Substitutions in a minibinder against histidinol-phosphate aminotransferase

The target is a bacterial histidinol-phosphate aminotransferase.

Target sequence: MVDLKRFLVPWIDQVTPYGTEDILLAWSRPELKRMMVNENPIPPSEKVIRAIMEAARMGNRYPDNGPRLRAKIAKLYDLSPENVYLSHGSSEIIDMVMRLFVTPGDEVLLPNPTFSLYGIRARAVGGKVVAIDMTPDLQYDVPAMLRAVTPRTKVIIVCTPNNPTGDFISDEDLQKLVDLGIPTLIDEAYLEYHPEHESKAPLIRKYNHVIVAHTFSKAFGMAGIRFGYALADETMIQYFRKMQIPWNTTLLSMAAAEAALEEEEELRKKAAYNNAGVEYVVKELSKIPGLRPYYSHGNYVLIDATDAGVTGKEVVDYVFEKAGVILKAFAPLRGRDGFFRISLGTHEENSICVSAIKRFFENRKKEREA

Starting binder: GKEEKEKEFDELYKLIKEIMIKGRMGPDGELSRTKYDLTDEQMKELNEAFDRHYEVYDEIWEIEAEELQ

The two are predicted to dock like this:
Amino acid sequence: MVDLKRFLVPWIDQVTPYGTEDILLAWSRPELKRMMVNENPIPPSEKVIRAIMEAARMGNRYPDNGPRLRAKIAKLYDLSPENVYLSHGSSEIIDMVMRLFVTPGDEVLLPNPTFSLYGIRARAVGGKVVAIDMTPDLQYDVPAMLRAVTPRTKVIIVCTPNNPTGDFISDEDLQKLVDLGIPTLIDEAYLEYHPEHESKAPLIRKYNHVIVAHTFSKAFGMAGIRFGYALADETMIQYFRKMQIPWNTTLLSMAAAEAALEEEEELRKKAAYNNAGVEYVVKELSKIPGLRPYYSHGNYVLIDATDAGVTGKEVVDYVFEKAGVILKAFAPLRGRDGFFRISLGTHEENSICVSAIKRFFENRKKEREA
Amino acid sequence: GKEEKEKEFDELYKLIKEIMIKGRMGPDGELSRTKYDLTDEQMKELNEAFDRHYEVYDEIWEIEAEELQ
Repeated sequence: MVDLKRFLVPWIDQVTPYGTEDILLAWSRPELKRMMVNENPIPPSEKVIRAIMEAARMGNRYPDNGPRLRAKIAKLYDLSPENVYLSHGSSEIIDMVMRLFVTPGDEVLLPNPTFSLYGIRARAVGGKVVAIDMTPDLQYDVPAMLRAVTPRTKVIIVCTPNNPTGDFISDEDLQKLVDLGIPTLIDEAYLEYHPEHESKAPLIRKYNHVIVAHTFSKAFGMAGIRFGYALADETMIQYFRKMQIPWNTTLLSMAAAEAALEEEEELRKKAAYNNAGVEYVVKELSKIPGLRPYYSHGNYVLIDATDAGVTGKEVVDYVFEKAGVILKAFAPLRGRDGFFRISLGTHEENSICVSAIKRFFENRKKEREA
Repeated sequence: GKEEKEKEFDELYKLIKEIMIKGRMGPDGELSRTKYDLTDEQMKELNEAFDRHYEVYDEIWEIEAEELQ
């Protein structure tokens, strides 16, 4: 038997896979409510489905890198098709940035908490994750991020709106990070929930080190179809292409994306539906003493239950056992261990989730007073 | 029609946001991320807007389903 460790990269033991246990569970038990990975509960339209089926007729041929789709996306931002890289979800863009800029021992600067994939992919290439805690009010601590920069800092990650905290970075704070002249990934995965909010894509006209990522996984409701794109200076995109896995996007996913881009009213309705759900969840949970539901611009709400005397895991476990709802608990932040996140579902799912959480706290109140 | 329902859906969403902003407004004009302070009348109006908002969404869905048949 070959000892594979002799040949593996020396940092392999620091690499953990992205956790998919809850997704696998949800597929095996379809009665469970998926409120844990920020999926859109509204499926793709019939027009998107038909576009996929029609494209499948040519499924025996390799794709052409999507020149029409790149032009269509570029037009949304008043950019050139040469500024657009089509991807296998935004996950490919995250991985690409690490492969382009990070050698073993280099540093990736990001906030905490944020999307766990950033750190996972940084560690996969031997990079060191420098995670800077959000402020107590869960805002970017940009002064602390600036102080953490070293000559080894090769990538800065900004998620805006941030998953899981739900707020935008301010323009002033973002500009301070961009001015460092270090490759900066601006992940706008949730921006389409707010068509009135301006993308940071225009920064790429002035800053050749800025990369703006988008996905069809969230507002467009195409998580399982796997499509996203990066916007960047033309020279940056040429480097992406040097490292590209050929045919990274399928004919099917490109056809779905092209059709989805024609559905502006459908996207607006999905955004409004989600955003009313955020208002509902925050309103209802704010009534519970000690709970801090954080107003969110994404399709999730982060709650801190620490001052109610419970951990996030305790809430998540109860809601799973009593209501069949899968939520996500988070690691402690600044000594607070009550964090959990609700990914928005349908109104019925949100109502079931809220009711179970209320019951959890009602039962604890009775036990404490007994 | 569908267009009328879509306009009502959007107006209800705007109303929900307006009421929620009133509840989030602190004495200094800053919006709280975590706390709400609504009167009983504002809460009633908000709940009615939520109910109608989701009802209208279902009505739009029904129209769209019929159009595909």

Nothing here is measured: every structure and outcome comes from a computational prediction.

Problem: In the starting binder, the first baseline, Leu46 of helix 2 rests against target Lys283. What does L46F do?

Solution: The variant is predicted to bind far better and becomes the baseline. Phe46 keeps the lysine contact and also reaches target Glu279 and Tyr280, so the ring probably covers this helical surface more fully. Elsewhere, binder Lys17 gains a salt bridge to target Glu196, and binder Tyr36 gains hydrogen bonds to the target backbone.

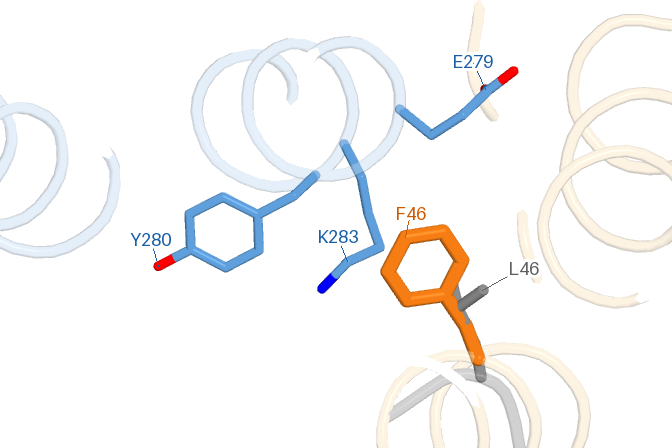
L46F, with the old side chain in gray, the new one in orange, and target Glu279, Tyr280 and Lys283 in blue. Throughout, dashed lines are the polar contacts of just the one model drawn; the text counts only contacts that most of the models share.

Problem: Arg33, in the binder's loop, forms a salt bridge with target Asp167, lies against Tyr294, and hydrogen-bonds to the backbone of Leu138, Thr165 and Tyr295. How does R33T fare?

Solution: It ranks far worse, so arginine stays. Only the backbone-to-backbone bond with target Tyr295 survives. Threonine is uncharged and apparently too short to reach the other partners.

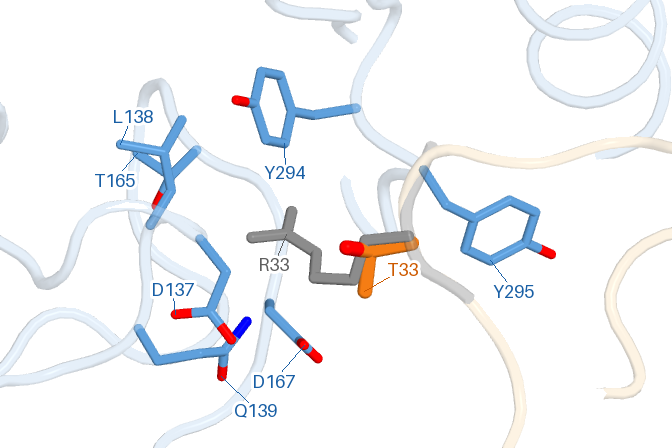
R33T beside target Leu138, Thr165, Asp167, Tyr294 and Tyr295.

Problem: Leu68, at the end of binder helix 2, touches target Glu46. Does L68F matter?

Solution: The ranking is about the same, and leucine is retained. Phe68 touches target Arg50 as well as Glu46, but extra contact at this edge seems to count for little.

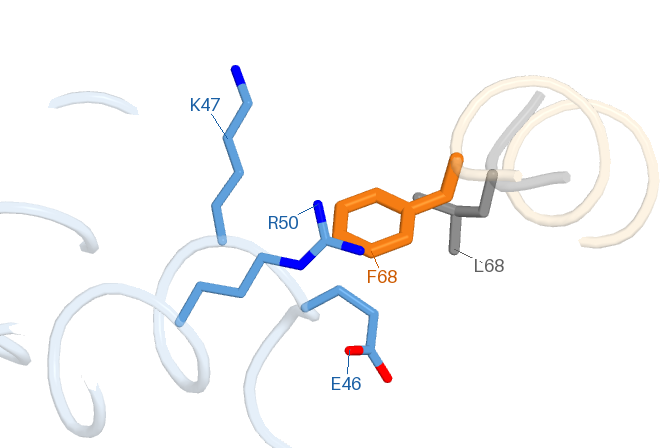
L68F near target Glu46 and Arg50.

Problem: His53 in binder helix 2 only grazes target Ala272, Tyr273, Ala276 and His347. What follows from H53F?

Solution: This variant is superior by the score and is carried forward. Phe53 settles against target Ala272, Tyr273 and Ala276, a largely nonpolar patch that plausibly suits a phenyl ring better than polar histidine.

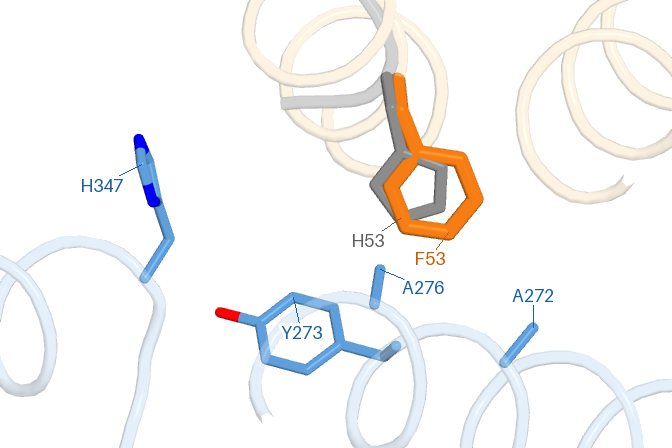
H53F with target Ala272, Tyr273, Ala276 and His347.

Problem: Binder Arg33 holds its earlier contacts and now also hydrogen-bonds to the backbone of target Asp137. What happens with R33W?

Solution: By the model, the variant is far less likely to bind, and it is dropped. Trp33 leans on target Tyr295 and keeps the backbone bond to it, but the salt bridge and other hydrogen bonds disappear. Bulk does not appear to replace arginine's polar interactions.

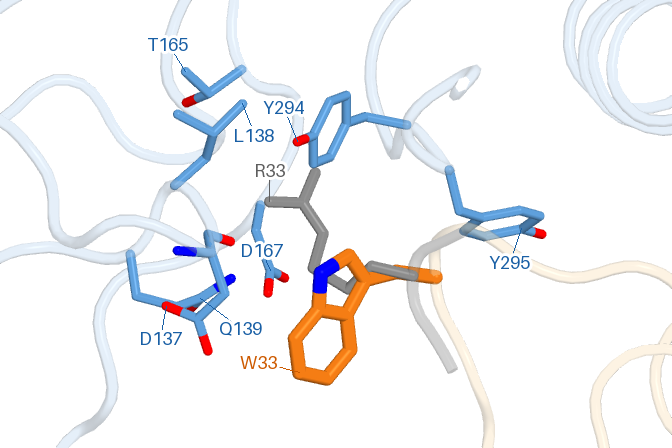
R33W among target Asp137, Thr165, Asp167 and Tyr295.

Problem: Met20 in binder helix 1 contacts target Glu279 and Lys283. In helix 2, Asn47 hydrogen-bonds to target Lys283 and Leu68 touches target Glu46. How does M20H+N47Y+L68K compare with the baseline?

Solution: It is far inferior by the score, and none of these substitutions is kept. His20 hydrogen-bonds to target Glu279, Tyr47 bonds to target Lys283, Glu284 and Lys287, and Lys68 still meets target Glu46. Meanwhile, binder Tyr36 loses its bonds to the backbone of target Pro293 and Tyr295. That disturbance may outweigh the gains, though no single substitution can be blamed.

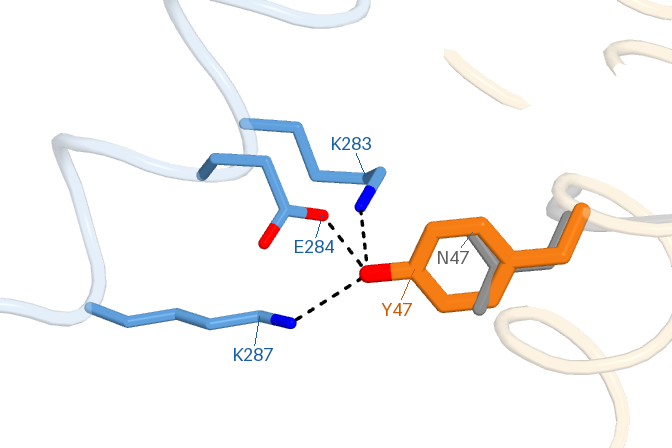
N47Y facing target Lys283, Glu284 and Lys287.

Problem: Binder Met20 lies against target Glu279 and Lys283. What does M20Y do alone?

Solution: Predicted binding is far worse, so methionine remains. Tyr20 touches target Glu279, Val282 and Tyr295 but leaves Lys283. Binder Ile16 loses target Glu279 and binder Tyr36 loses target Val282, suggesting that a rigid ring displaces neighbors that flexible methionine accommodates.

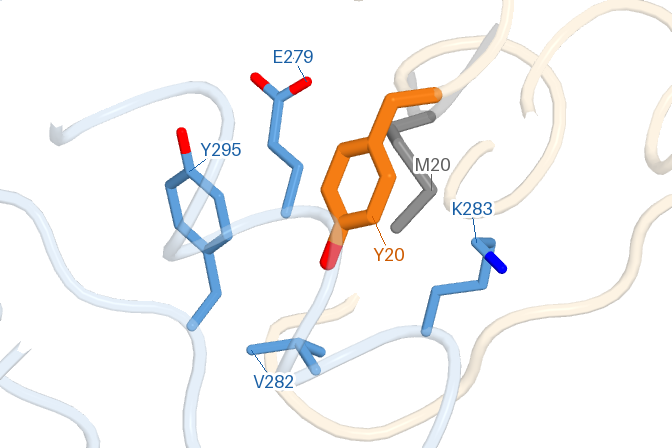
M20Y with target Glu279, Val282, Lys283 and Tyr295.

Problem: Tyr36 in the binder's loop touches target Val282, Ser286 and Tyr295 and bonds to the backbone of Pro293 and Tyr295. In binder helix 2, Phe50 meets target Tyr280 and His347, while Trp61 has no lasting target contact. Where does Y36V+F50Y+W61K rank?

Solution: It ranks better and becomes the baseline. Val36 retains only target Ser286, Tyr50 keeps the partners of Phe50, and Lys61 forms a salt bridge with target Glu266. The new charge pair may help, but the gain can only be assigned to the substitutions together.

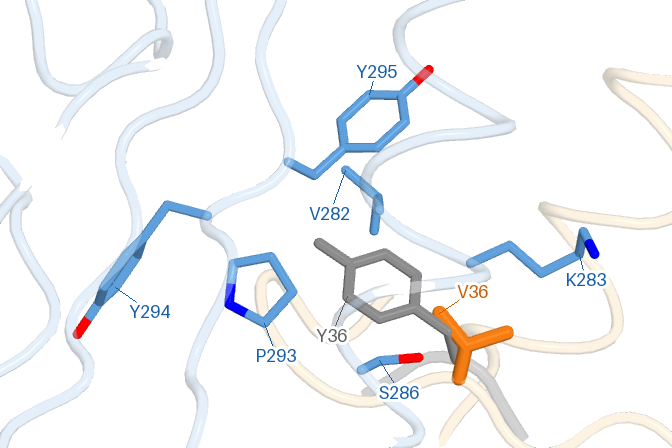
Y36V near target Val282, Ser286, Pro293 and Tyr295.

Problem: Asp10 in binder helix 1 makes a salt bridge with target Arg268. What is the effect of D10E?

Solution: The variant is predicted to bind about as well, and the baseline stands. Glu10 makes the same bridge, so its extra length seems to add nothing.

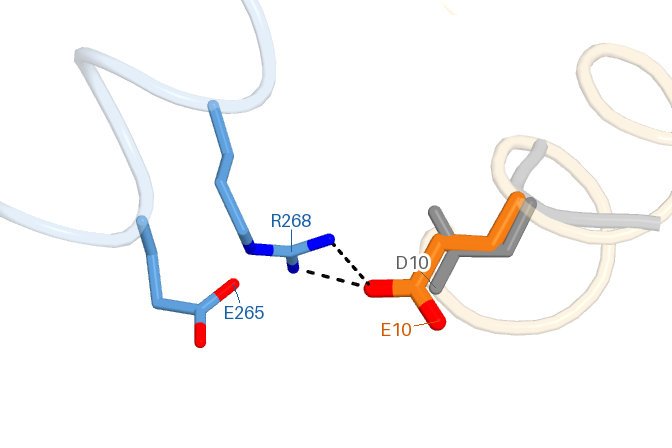
D10E beside target Glu265 and Arg268.

Problem: Tyr54 in binder helix 2 touches target Tyr273, Ala276 and His347 and hydrogen-bonds to the backbone of Tyr273 and Gly277. How does Y54L do?

Solution: It is roughly level by the score and is not adopted. Leu54 keeps only target His347. However, binder Tyr50 now reaches target Ala276 and hydrogen-bonds to His347, which may compensate.

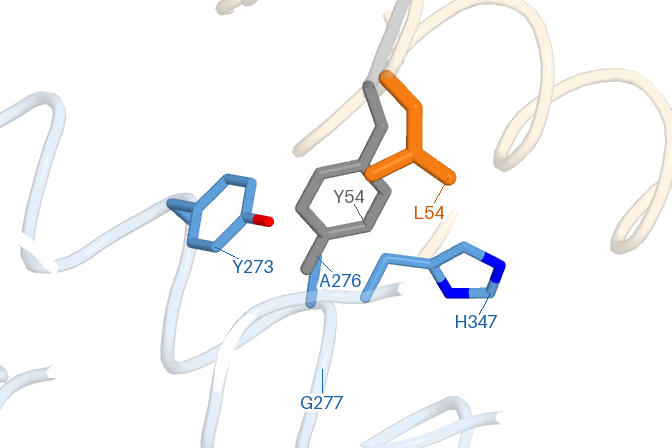
Y54L with target Tyr273, Ala276, Gly277 and His347.

Problem: Met43 in binder helix 2 lies along target Lys283 and Lys287. What comes of M43G?

Solution: The ranking hardly moves, and Met43 stays. Gly43 makes no persistent target contact, while binder Lys17 gains a hydrogen bond to target Tyr295. The methionine's packing seems dispensable.

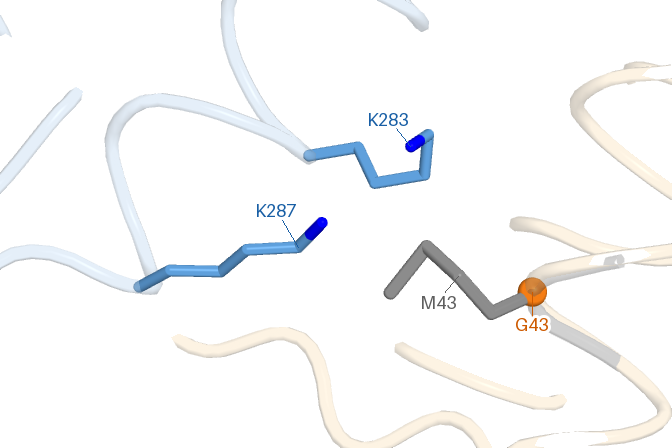
M43G opposite target Lys283 and Lys287.

Problem: Binder Asp10 pairs with target Arg268, binder Met43 touches target Lys283 and Lys287, and Ile60 in binder helix 2 brushes target Lys269. What about D10E+M43K+I60Q?

Solution: By the model, binding is about as likely as before, so the baseline is unchanged. Glu10 keeps the bridge, while Lys43 and Gln60 only skim target Lys287 and Lys269, respectively. Binder Glu6 loses its salt bridge to target Lys269, and the contacts do not explain why this has no clear cost.

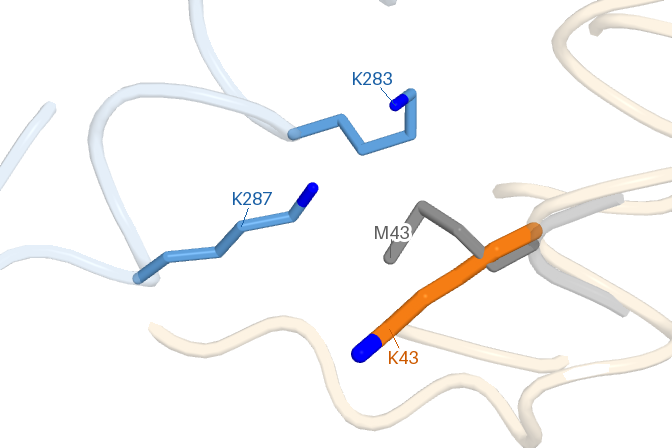
M43K next to target Lys283 and Lys287.

Problem: Binder Asp10 still forms its salt bridge with target Arg268. How does D10T turn out?

Solution: It ranks about the same, and aspartate is kept. Thr10 has no stable partner on the target. The bridge probably contributes little, as is common for charge pairs exposed to water.

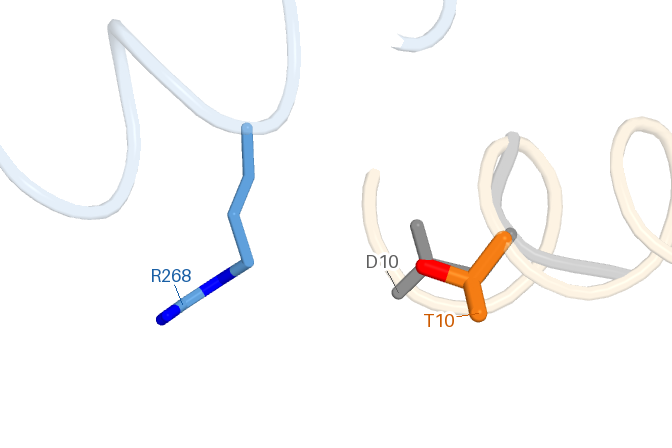
D10T near target Arg268.

Problem: Tyr50 in binder helix 2 sits against target Tyr280 and His347. What does Y50H bring?

Solution: Predicted binding is essentially unchanged, and tyrosine remains. His50 holds on to target Tyr280 but loses His347, so the smaller ring may be enough here.

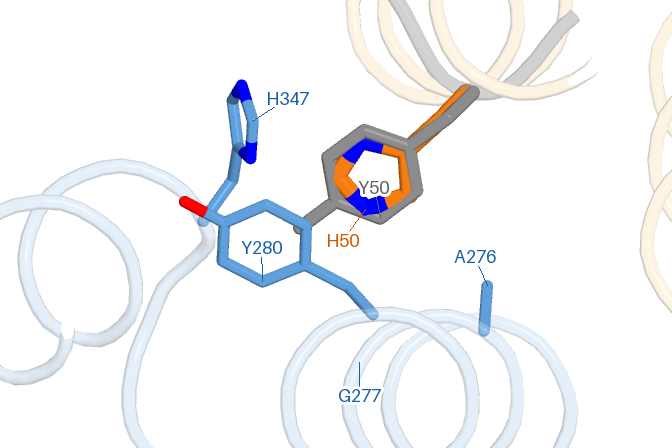
Y50H with target Ala276, Tyr280 and His347.

Problem: Binder Arg33 engages target Asp167, Tyr294 and nearby backbone, binder Val36 touches target Ser286, and binder Tyr50 meets target Tyr280 and His347. How does R33I+V36W+Y50T compare?

Solution: The variant is predicted to bind far worse and is set aside. Ile33 keeps contact with target Tyr294 and the backbone bond to Tyr295 but loses arginine's side-chain bonds. Trp36 adds target Val282 and Tyr295, and Thr50 scarcely reaches target His347. Losing arginine is a likely cause, given the other variants at position 33, although its share is not isolated.

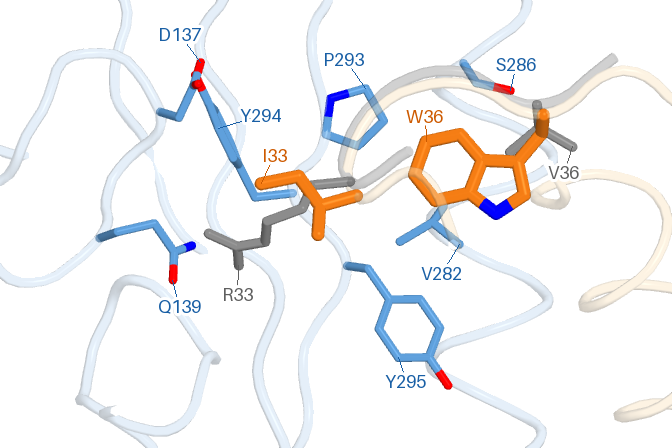
R33I and V36W among target Val282, Ser286, Tyr294 and Tyr295.

The best design overall carries Y36V+L46F+F50Y+H53F+W61K. It ranks far better than the start, and its interface is predicted with confidence.

Final binder: GKEEKEKEFDELYKLIKEIMIKGRMGPDGELSRTKVDLTDEQMKEFNEAYDRFYEVYDEIKEIEAEELQ

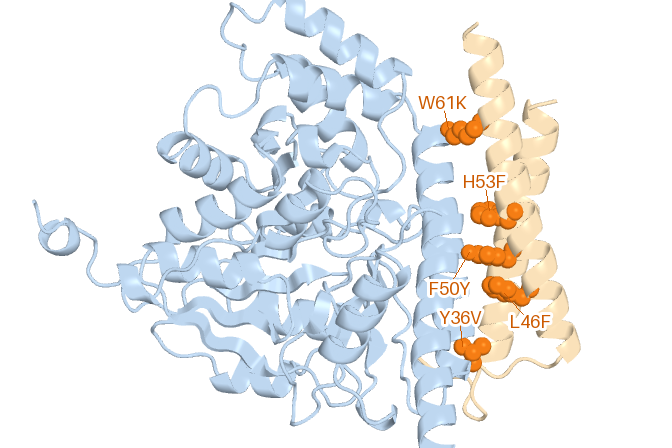
The final complex, with the target in pale blue, the binder in pale orange, and side chains that differ from the start as orange spheres.

Against this target, the predictions favor a binder that lays aromatic rings along the target helix spanning Ala272 to Lys283. Phenylalanine suits binder position 46, against target Glu279, Tyr280 and Lys283, and position 53, over target Ala272, Tyr273 and Ala276. They also favor arginine at binder position 33, reaching target Asp167 and the surrounding backbone, and flexible methionine at position 20. Binder Val36, Tyr50 and Lys61 are favored as a set, with the lysine facing target Glu266.

Binder positions 10, 43, 54, 60 and 68 tolerate the substitutions tried without a predicted gain, as does position 50 with histidine. The predictions argue against replacing binder Arg33 or placing a ring at position 20, even when the new side chain makes contacts of its own.